Target, a Mov34/MPN/PAD-1 family protein from Myxococcales: MEVAEAAVVVDQDDQPTYWHLPKGRTAASIPDSRDLWMVLWSGRERLAGVAHTHPAGVTQPSSTDLVTFEACEDGLGRRLRWWIVTPTEVMLCTHDETDPRGYRCHPDPTPHAWVEPLRRHSWPPKDPPCATHD

Starting nanobody, numbered sequentially along the chain: QVQLVESGGGSVQAGGSLRLSCAASGVTSSINSMGWFRQAPGKQREFVAAISSRGGSTYYADSVKGRFTITRDNAKNTMYLQMDSLKPEDTAVYYCNALRQRTLDEVDDYWGQGTQVTVSS

Predicted structure:
């Protein structure tokens, strides 16, 4: 099993609602899908945000991440929480018009129940990853 | 309180066109996005189309892409769905939806009463 980026959609009750694990994901990238966009639009009133992993441990969003954050927020008409999950850190990124990148990121100490399952999809053990949609 | 009123539904033969309207009242300069959903008998409600608050970004379900066009008139707080090349599969109640976000945690979701669209073969 190879290390790859994984993502999860999180609702306003802090529950994972959709695990985004497309084919073609790598340690440095995760492809879009039509299914992801439809989930975001159908649930946009209860959407809290989206979390994705950075397997290499980079705590800041990439330039591609920033483009994605802005495009998604414009399309949904919503500002969202964007979590970046590394092997050891959880960062929360939110829109901040005063930041030169448009987003400000800070450590998130909240013990989110979806963090460890998301990490397992990104760093699978020898056994199959634990898949949960709870 | 925001209220949404749909109009323009009706019956049409396959291949025909209809134009739906959704007027928002109750005064809100903070409506962030508007969209159309539909529900056919025995099916779950599905997304049809959406338009962002600034009217620059539009999104469509694959089943309607190329046939339906969503537009918005911000001066009238009204959204339109032009439906061309209608198929019997488009038969459903169409619901207008508007979303207002006050904070990251406070999101208001408004729905119209629905308008029936019937496409006969």
């Amino acid at each position: 099993m190879e290390v790859a980026e994984a993502a999860v959609v999180v609702d306003q009750d802090d529950q994972p609602t959709y695990w985004h694990l497309p084919k073609g994901r790598t340690a440095a990238s995760i492809p879009d899908s039509r299914d992801l966009w439809m989930v975001l639009w159908s649930g946009r009133e209860r959407l809290a945000g989206v979390a994705h992993t950075h397997p290499a441990g980079v705590t800041q969003p990439s330039s591609t991440d920033l483009v994605t954050f802005e495009a998604c927020e414009d399309g949904l008409g919503r500002r969202l929480r964007w979590w970046i999950v590394t092997p050891t850190e959880v960062m929360l990124c939110t829109h901040d018009e005063t930041d030169p990148r448009g987003y400000r990121c800070h450590p998130d100490p909240t013990p989110h129940a979806w963090v460890e399952p998301l990490r397992r999809h990104s760093w699978p053990p020898k056994d199959p990853p634990c898949a949960t949609h709870d | 309180q925001v209220q949404l009123v749909e109009s323009g539904g009706g019956s049409v033969q396959a291949g025909g066109s209809l134009r739906l309207s959704c007027a928002a009242s109750g005064v809100t300069s903070s409506i962030n996005s508007m969209g159309w959903f539909r529900q056919a008998p025995g099916k779950q409600r599905e997304f049809v189309a959406a338009i962002s608050s600034r009217g620059g970004s539009t999104y469509y379900a694959d089943s309607v892409k190329g046939r339906f066009t969503i537009t918005r008139d911000n001066a009238k707080n009204t959204m339109y769905l032009q439906m061309d090349s209608l198929k019997p599969e488009d038969t459903a109640v169409y619901y207008c939806n508007a979303l207002r976000q006050r904070t990251l945690d406070e999101v208001d979701d408004y729905w119209g009463q629905g308008t029936q669209v019937t496409v006969s073969s």

All structures and binding outcomes here are computational predictions, untested by experiment.

## Variant 1

Q: What does Q101I do in the nanobody's CDR3?

A: It is expected to reduce affinity sharply. In the starting design, our first template, Gln101 lies against target Arg78 and hydrogen-bonds to the backbone of target Arg79. Isoleucine gives no reliable binding pose, perhaps because this site depends on glutamine's neutral, polar amide.

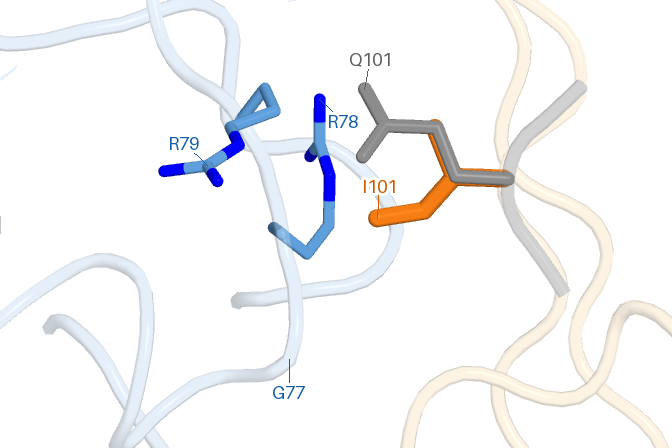
Q101I overlaid on the template's pose near target Arg78 and Arg79, with the old side chain gray, the new one orange and target residues blue. The close-ups each come from a single predicted structure, whose polar contacts are dashed; a bond that most other predictions lack is treated as absent in the text.

## Variant 2

Q: How does Y59R fare in CDR2?

A: It is predicted to be deleterious. Tyr59 rests on target Trp41 and Gly75, whereas the arginine variant cannot be placed with confidence. A flexible, charged chain is probably a poor substitute for the broad aromatic ring.

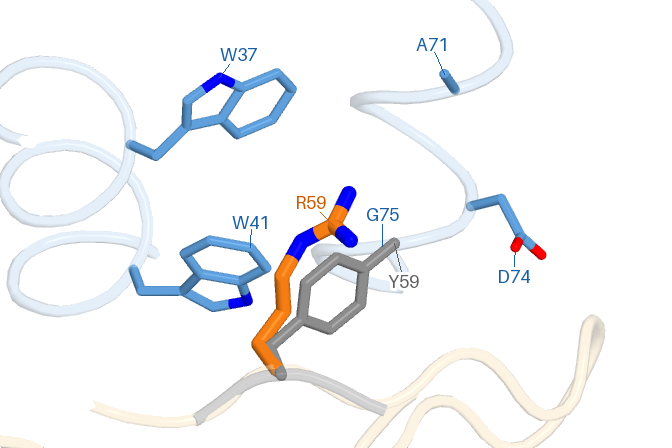
Y59R overlaid on the template's pose, beside target Trp41, Asp74 and Gly75.

## Variant 3

Q: What follows from G55R, also in CDR2?

A: A predicted gain, making this the new template. Gly55 has no lasting contact, but arginine reaches target Glu70 and Asp74 and forms a salt bridge with Glu70. Binder Tyr59 also gains a hydrogen bond to Asp74. Engaging this acidic patch seems to outweigh the costs: binder Arg54 comes near the like-charged target Arg79, binder Ser33 loses its bond to the target's Leu76 backbone, and binder Phe47 leaves target Met38.

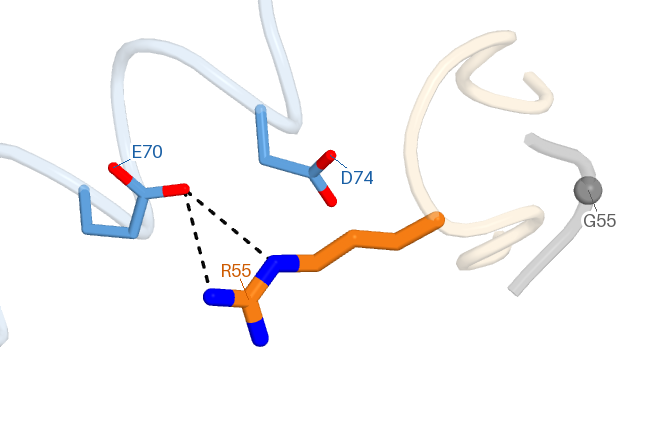
G55R near target Glu70 and Asp74, with the old binder overlaid on the new pose.

## Variant 4

Q: What happens when CDR2 carries R54G/Y59H?

A: The pair is expected to reduce affinity. Glycine gives up Arg54's salt bridges to target Glu70 and Asp74. His59 touches target Trp41 and Gly75 but lacks the tyrosine's hydrogen bonds to Asp74 and the Gly75 backbone. Binder Ser33 regains its bond to target Leu76, apparently too little compensation. Either mutation, or both, could be responsible.

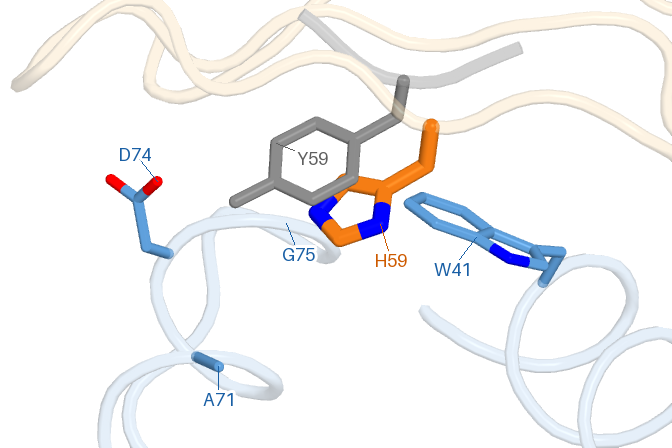
Y59H with target Trp41, Asp74 and Gly75.

## Variant 5

Q: How does Q101M compare with the template?

A: It brings a large predicted loss. Gln101 now hydrogen-bonds to target Arg78 as well as the Arg79 backbone, and no dependable pose emerges with methionine. Methionine has similar reach but no amide, suggesting that filling the space is not enough.

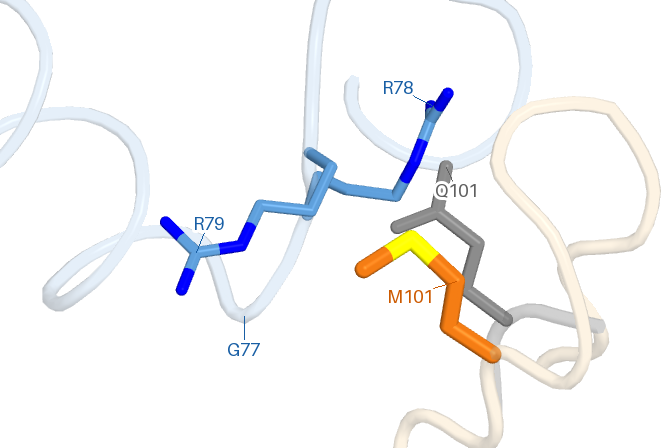
Q101M overlaid on the template's pose, next to target Arg78 and Arg79.

## Variant 6

Q: What is the effect of R54W in CDR2?

A: It is predicted to be neutral, so the template stands. Arg54's salt bridges to target Glu70 and Asp74 disappear, along with its closeness to the positive target Arg79. Tryptophan instead spreads over target Glu73, Asp74, Gly77, Arg78 and Arg79, while binder Tyr59 loses its bond to the target's Gly75 backbone. Broader packing may roughly offset the lost polar contacts.

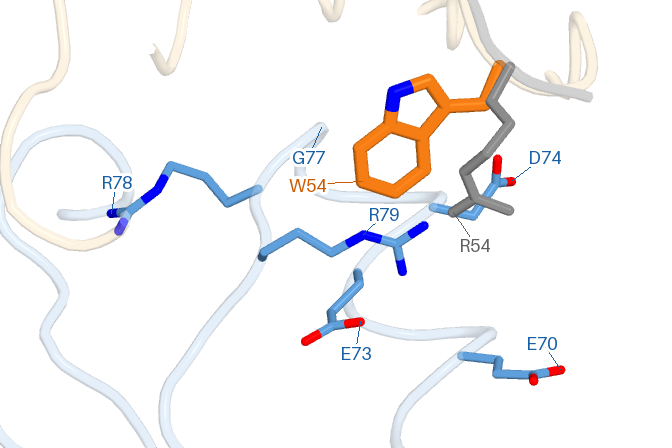
R54W among target Glu70, Glu73, Asp74, Arg78 and Arg79.

## Variant 7

Q: And if position 55 changes again, through R55S?

A: This is expected to enhance affinity, and it becomes the template. Serine trades the salt bridge with target Glu70 for a hydrogen bond to target Asp74. Binder Ser57 loses its own bond to Asp74, and binder Tyr59 its bond to the target's Gly75 backbone. The contacts alone do not explain the gain, though a short polar side chain may engage the acidic patch with less loss of flexibility.

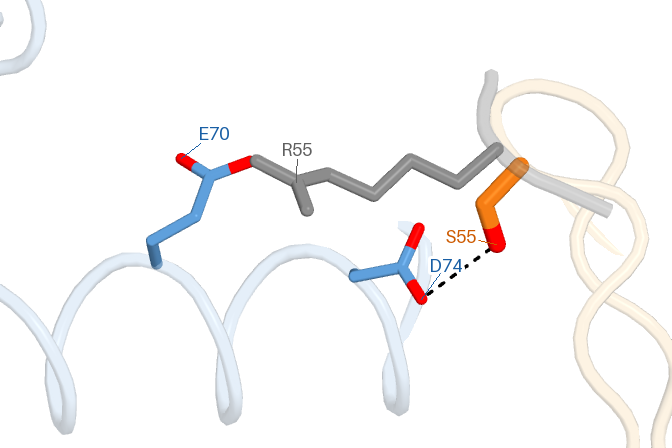
R55S beside target Glu70 and Asp74.

## Variant 8

Q: What comes of L99Y/L104I in CDR3?

A: The combination is predicted to be strongly deleterious. Leu99 sits against target Arg44 and Arg78. Leu104 lies along target Arg79, Leu80 and Arg81, its backbone hydrogen-bonding to target Gln12 and Arg78. The variant has no convincing pose. Tyrosine's bulk or isoleucine's branching near the backbone could spoil the fit, but their effects cannot be separated.

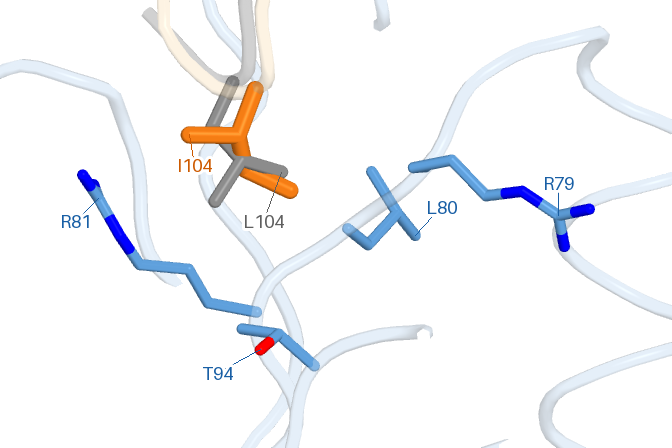
L104I with target Arg79, Leu80, Arg81 and Thr94.

## Variant 9

Q: How does the CDR3 mutation E106D turn out?

A: Predicted affinity is essentially unchanged, and the template keeps Glu106. Neither side chain makes a sustained contact with the target, which probably explains why shortening this acid matters so little.

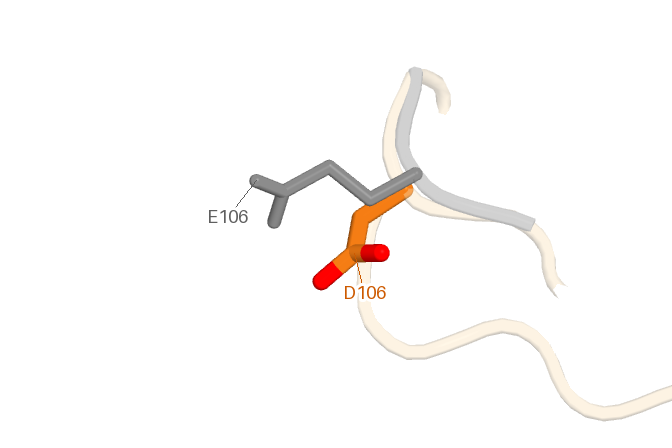
E106D, with no target residue close enough to be drawn.

## Variant 10

Q: What does Q101E do?

A: It is expected to reduce affinity greatly. Glutamate keeps the packing on target Arg78 and Arg79 and the hydrogen bond to the Arg79 backbone. It even adds a salt bridge to Arg78, while binder Ser52 gains a bond to the target's Asp74 backbone. These contacts do not account for the loss. One possibility is that partly burying a charge costs more than the salt bridge returns.

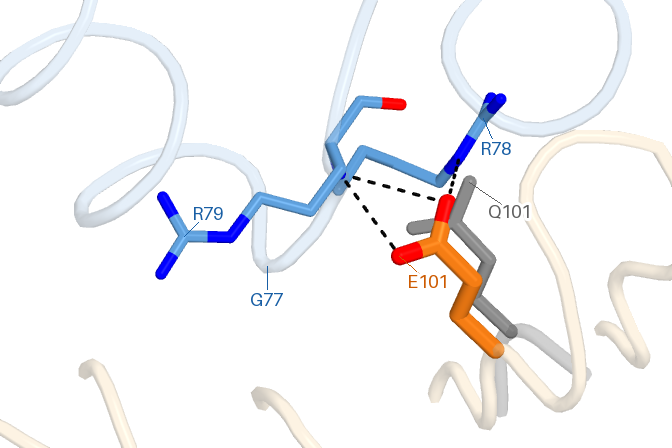
Q101E next to target Gly77, Arg78 and Arg79.

## Variant 11

Q: What about N32T/S53M, spanning CDR1 and CDR2?

A: The pair is predicted to be beneficial and is carried forward as the template. Asn32 only rests against target Gly77, while threonine also hydrogen-bonds to that glycine's backbone. Binder position 53 has no persistent contact as either serine or methionine. The added bond is a plausible explanation, but neither mutation is tested alone.

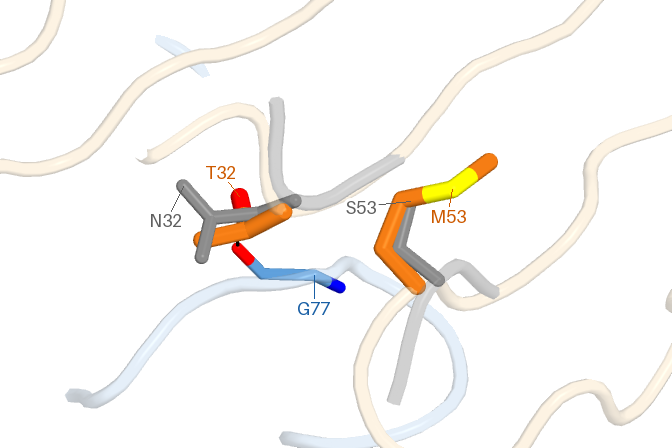
N32T/S53M, shown with target Gly77.

## Variant 12

Q: What is the result of S52G in CDR2?

A: A large predicted loss. Ser52 packs against target Asp74 and hydrogen-bonds to it, whereas glycine only grazes it. The small hydroxyl appears to be an important anchor on this carboxylate, and glycine may also loosen the loop.

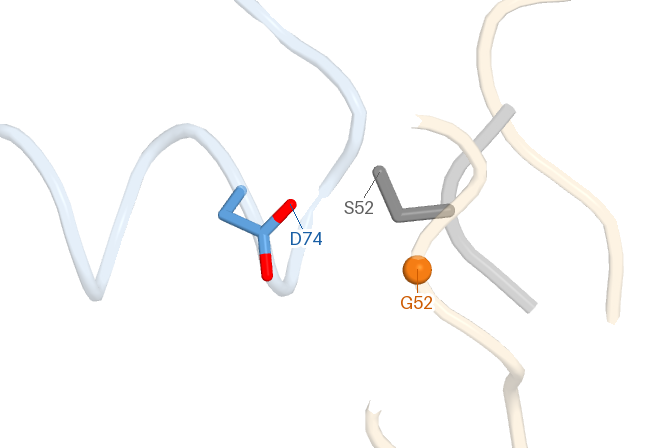
S52G beside target Asp74.

## Variant 13

Q: How does S52Y fare at the same position?

A: It too is predicted to be highly deleterious. Ser52's bond to target Asp74 gives way to a model with no trustworthy pose. Tyrosine has a hydroxyl, but carries it at the end of a bulky ring. Together with the glycine result, this suggests the site needs a side chain both small and polar.

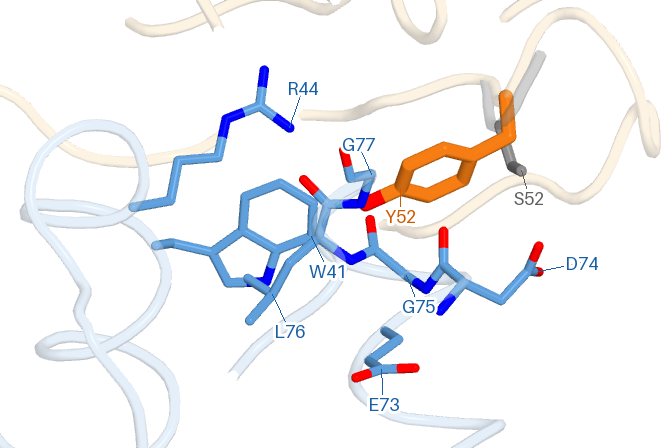
S52Y overlaid on the template's pose, near target Trp41, Arg44 and Asp74.

## Variant 14

Q: What does L99K do in CDR3?

A: Affinity is expected to fall steeply. Leu99 nestles among target Arg44, Glu45 and Arg78, and the lysine variant finds no reliable pose. Although these neighbors are charged, their carbon chains offer a surface for hydrophobic packing. Lysine likely fits it less well and brings a positive charge close to two arginines.

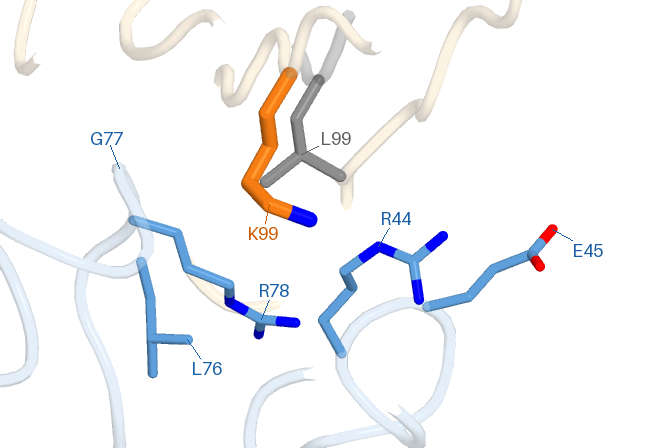
L99K among target Arg44, Glu45 and Arg78.

## Variant 15

Q: And what of L99G?

A: The outcome is another large predicted loss. Glycine removes the side chain that packs against target Arg44, Glu45 and Arg78, and the binding pose becomes uncertain. Since no charge is added here, leucine's own size and shape seem to matter.

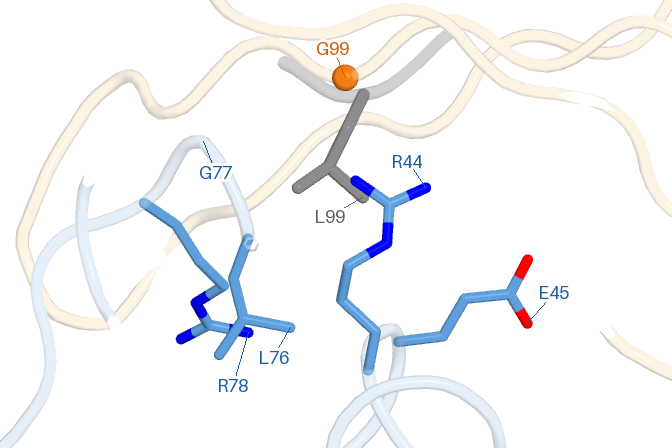
L99G with target Arg44, Glu45 and Arg78.

## Variant 16

Q: What happens with R54M in CDR2?

A: It is expected to reduce affinity. In this template Arg54 lies against target Arg79 despite their like charges. Methionine removes that pairing and touches target Gly77, Arg78 and Arg79. Elsewhere, framework Asp62 gains a salt bridge to target Arg34, but binder Gln101 loses its hydrogen bond to target Arg78. That lost bond may contribute, though the contacts give no clear explanation.

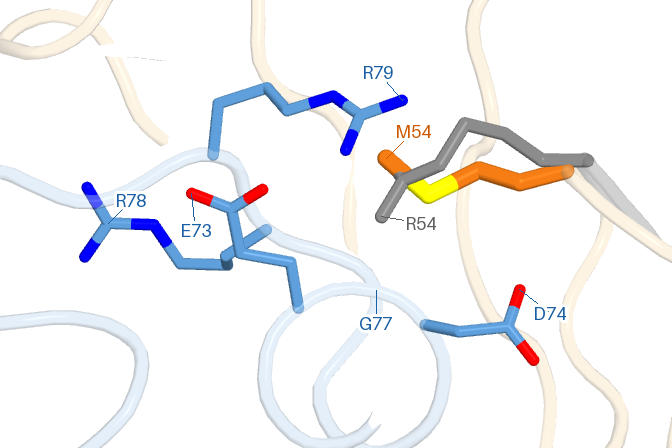
R54M near target Gly77, Arg78 and Arg79.

## Variant 17

Q: How does N97Y/L104W turn out in CDR3?

A: It is predicted to be severely deleterious. Asn97 hydrogen-bonds to target Arg44, while Leu104 fits against target Arg79, Leu80, Arg81 and Thr94 and makes backbone bonds to target Gln12 and Arg78. With both replaced by large aromatics, no credible pose remains. Crowding is plausible, but neither mutation can be singled out.

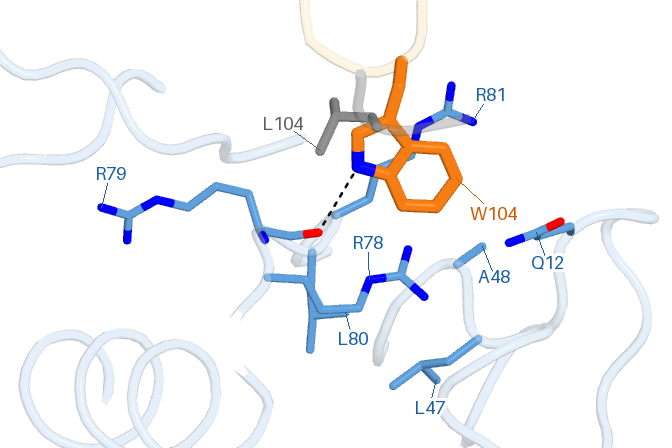
L104W with target Gln12, Arg78, Arg79, Leu80 and Arg81.

## Variant 18

Q: What is the effect of D109A in CDR3?

A: A large predicted loss. Asp109 sits against target Glu45, another acid, and alanine keeps the contact without the like charge. However, the pose shifts: binder Leu99 loses contact with Glu45, and binder Gln101 loses its hydrogen bond to target Arg78. The aspartate may help hold CDR3 in shape.

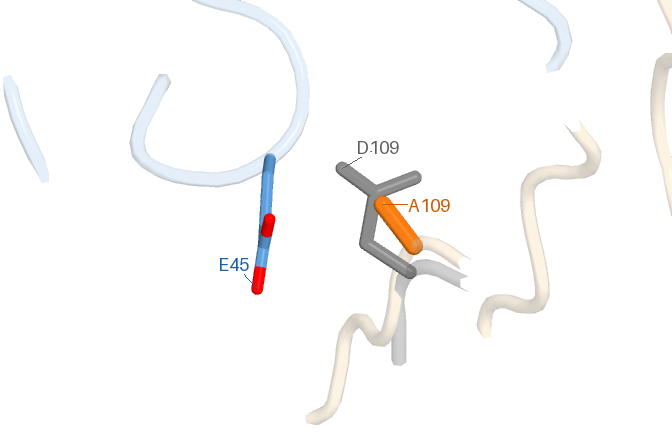
D109A beside target Glu45.

## The best design and what the target wants

The best design is variant 11, which carries N32T/S53M/G55S relative to the start. It has a confidently modelled interface and a large predicted gain over the starting nanobody.

Its sequence: QVQLVESGGGSVQAGGSLRLSCAASGVTSSITSMGWFRQAPGKQREFVAAISMRSGSTYYADSVKGRFTITRDNAKNTMYLQMDSLKPEDTAVYYCNALRQRTLDEVDDYWGQGTQVTVSS

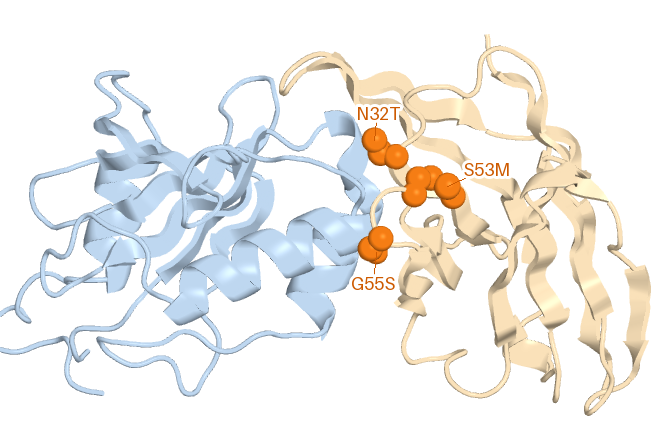
The whole final complex, with the target pale blue, the binder pale orange and side chains that differ from the start as orange spheres.

The predictions favor hydrogen-bond donors around target Asp74: small serines at binder positions 52 and 55, and tyrosine at 59. Binder Thr32, introduced together with Met53, bonds to the backbone of target Gly77, and binder Ser33 and Asn97 bond to target Arg44. Binder Phe37, Phe47 and Ala50 cover target Trp41, although none of the three is varied.

In CDR3, the models prefer leucine at 99, between target Arg44, Glu45 and Arg78, and a neutral glutamine at 101, against target Arg78 and Arg79. Binder Leu104 lies along target residues 79 to 81 and is replaced only in double mutants, both large predicted losses. Beside it, binder Asp105 forms a salt bridge with target Arg81. There is some latitude at binder position 106 for aspartate and, in an earlier template, at 54 for tryptophan.

The predictions argue against removing or greatly enlarging the side chain at binder position 52, putting glycine or lysine at 99, or making 101 hydrophobic or acidic. They also discourage judging charge pairs in isolation: Q101E adds a salt bridge, R54M and D109A each remove a like-charge pairing, and all three are expected to reduce affinity.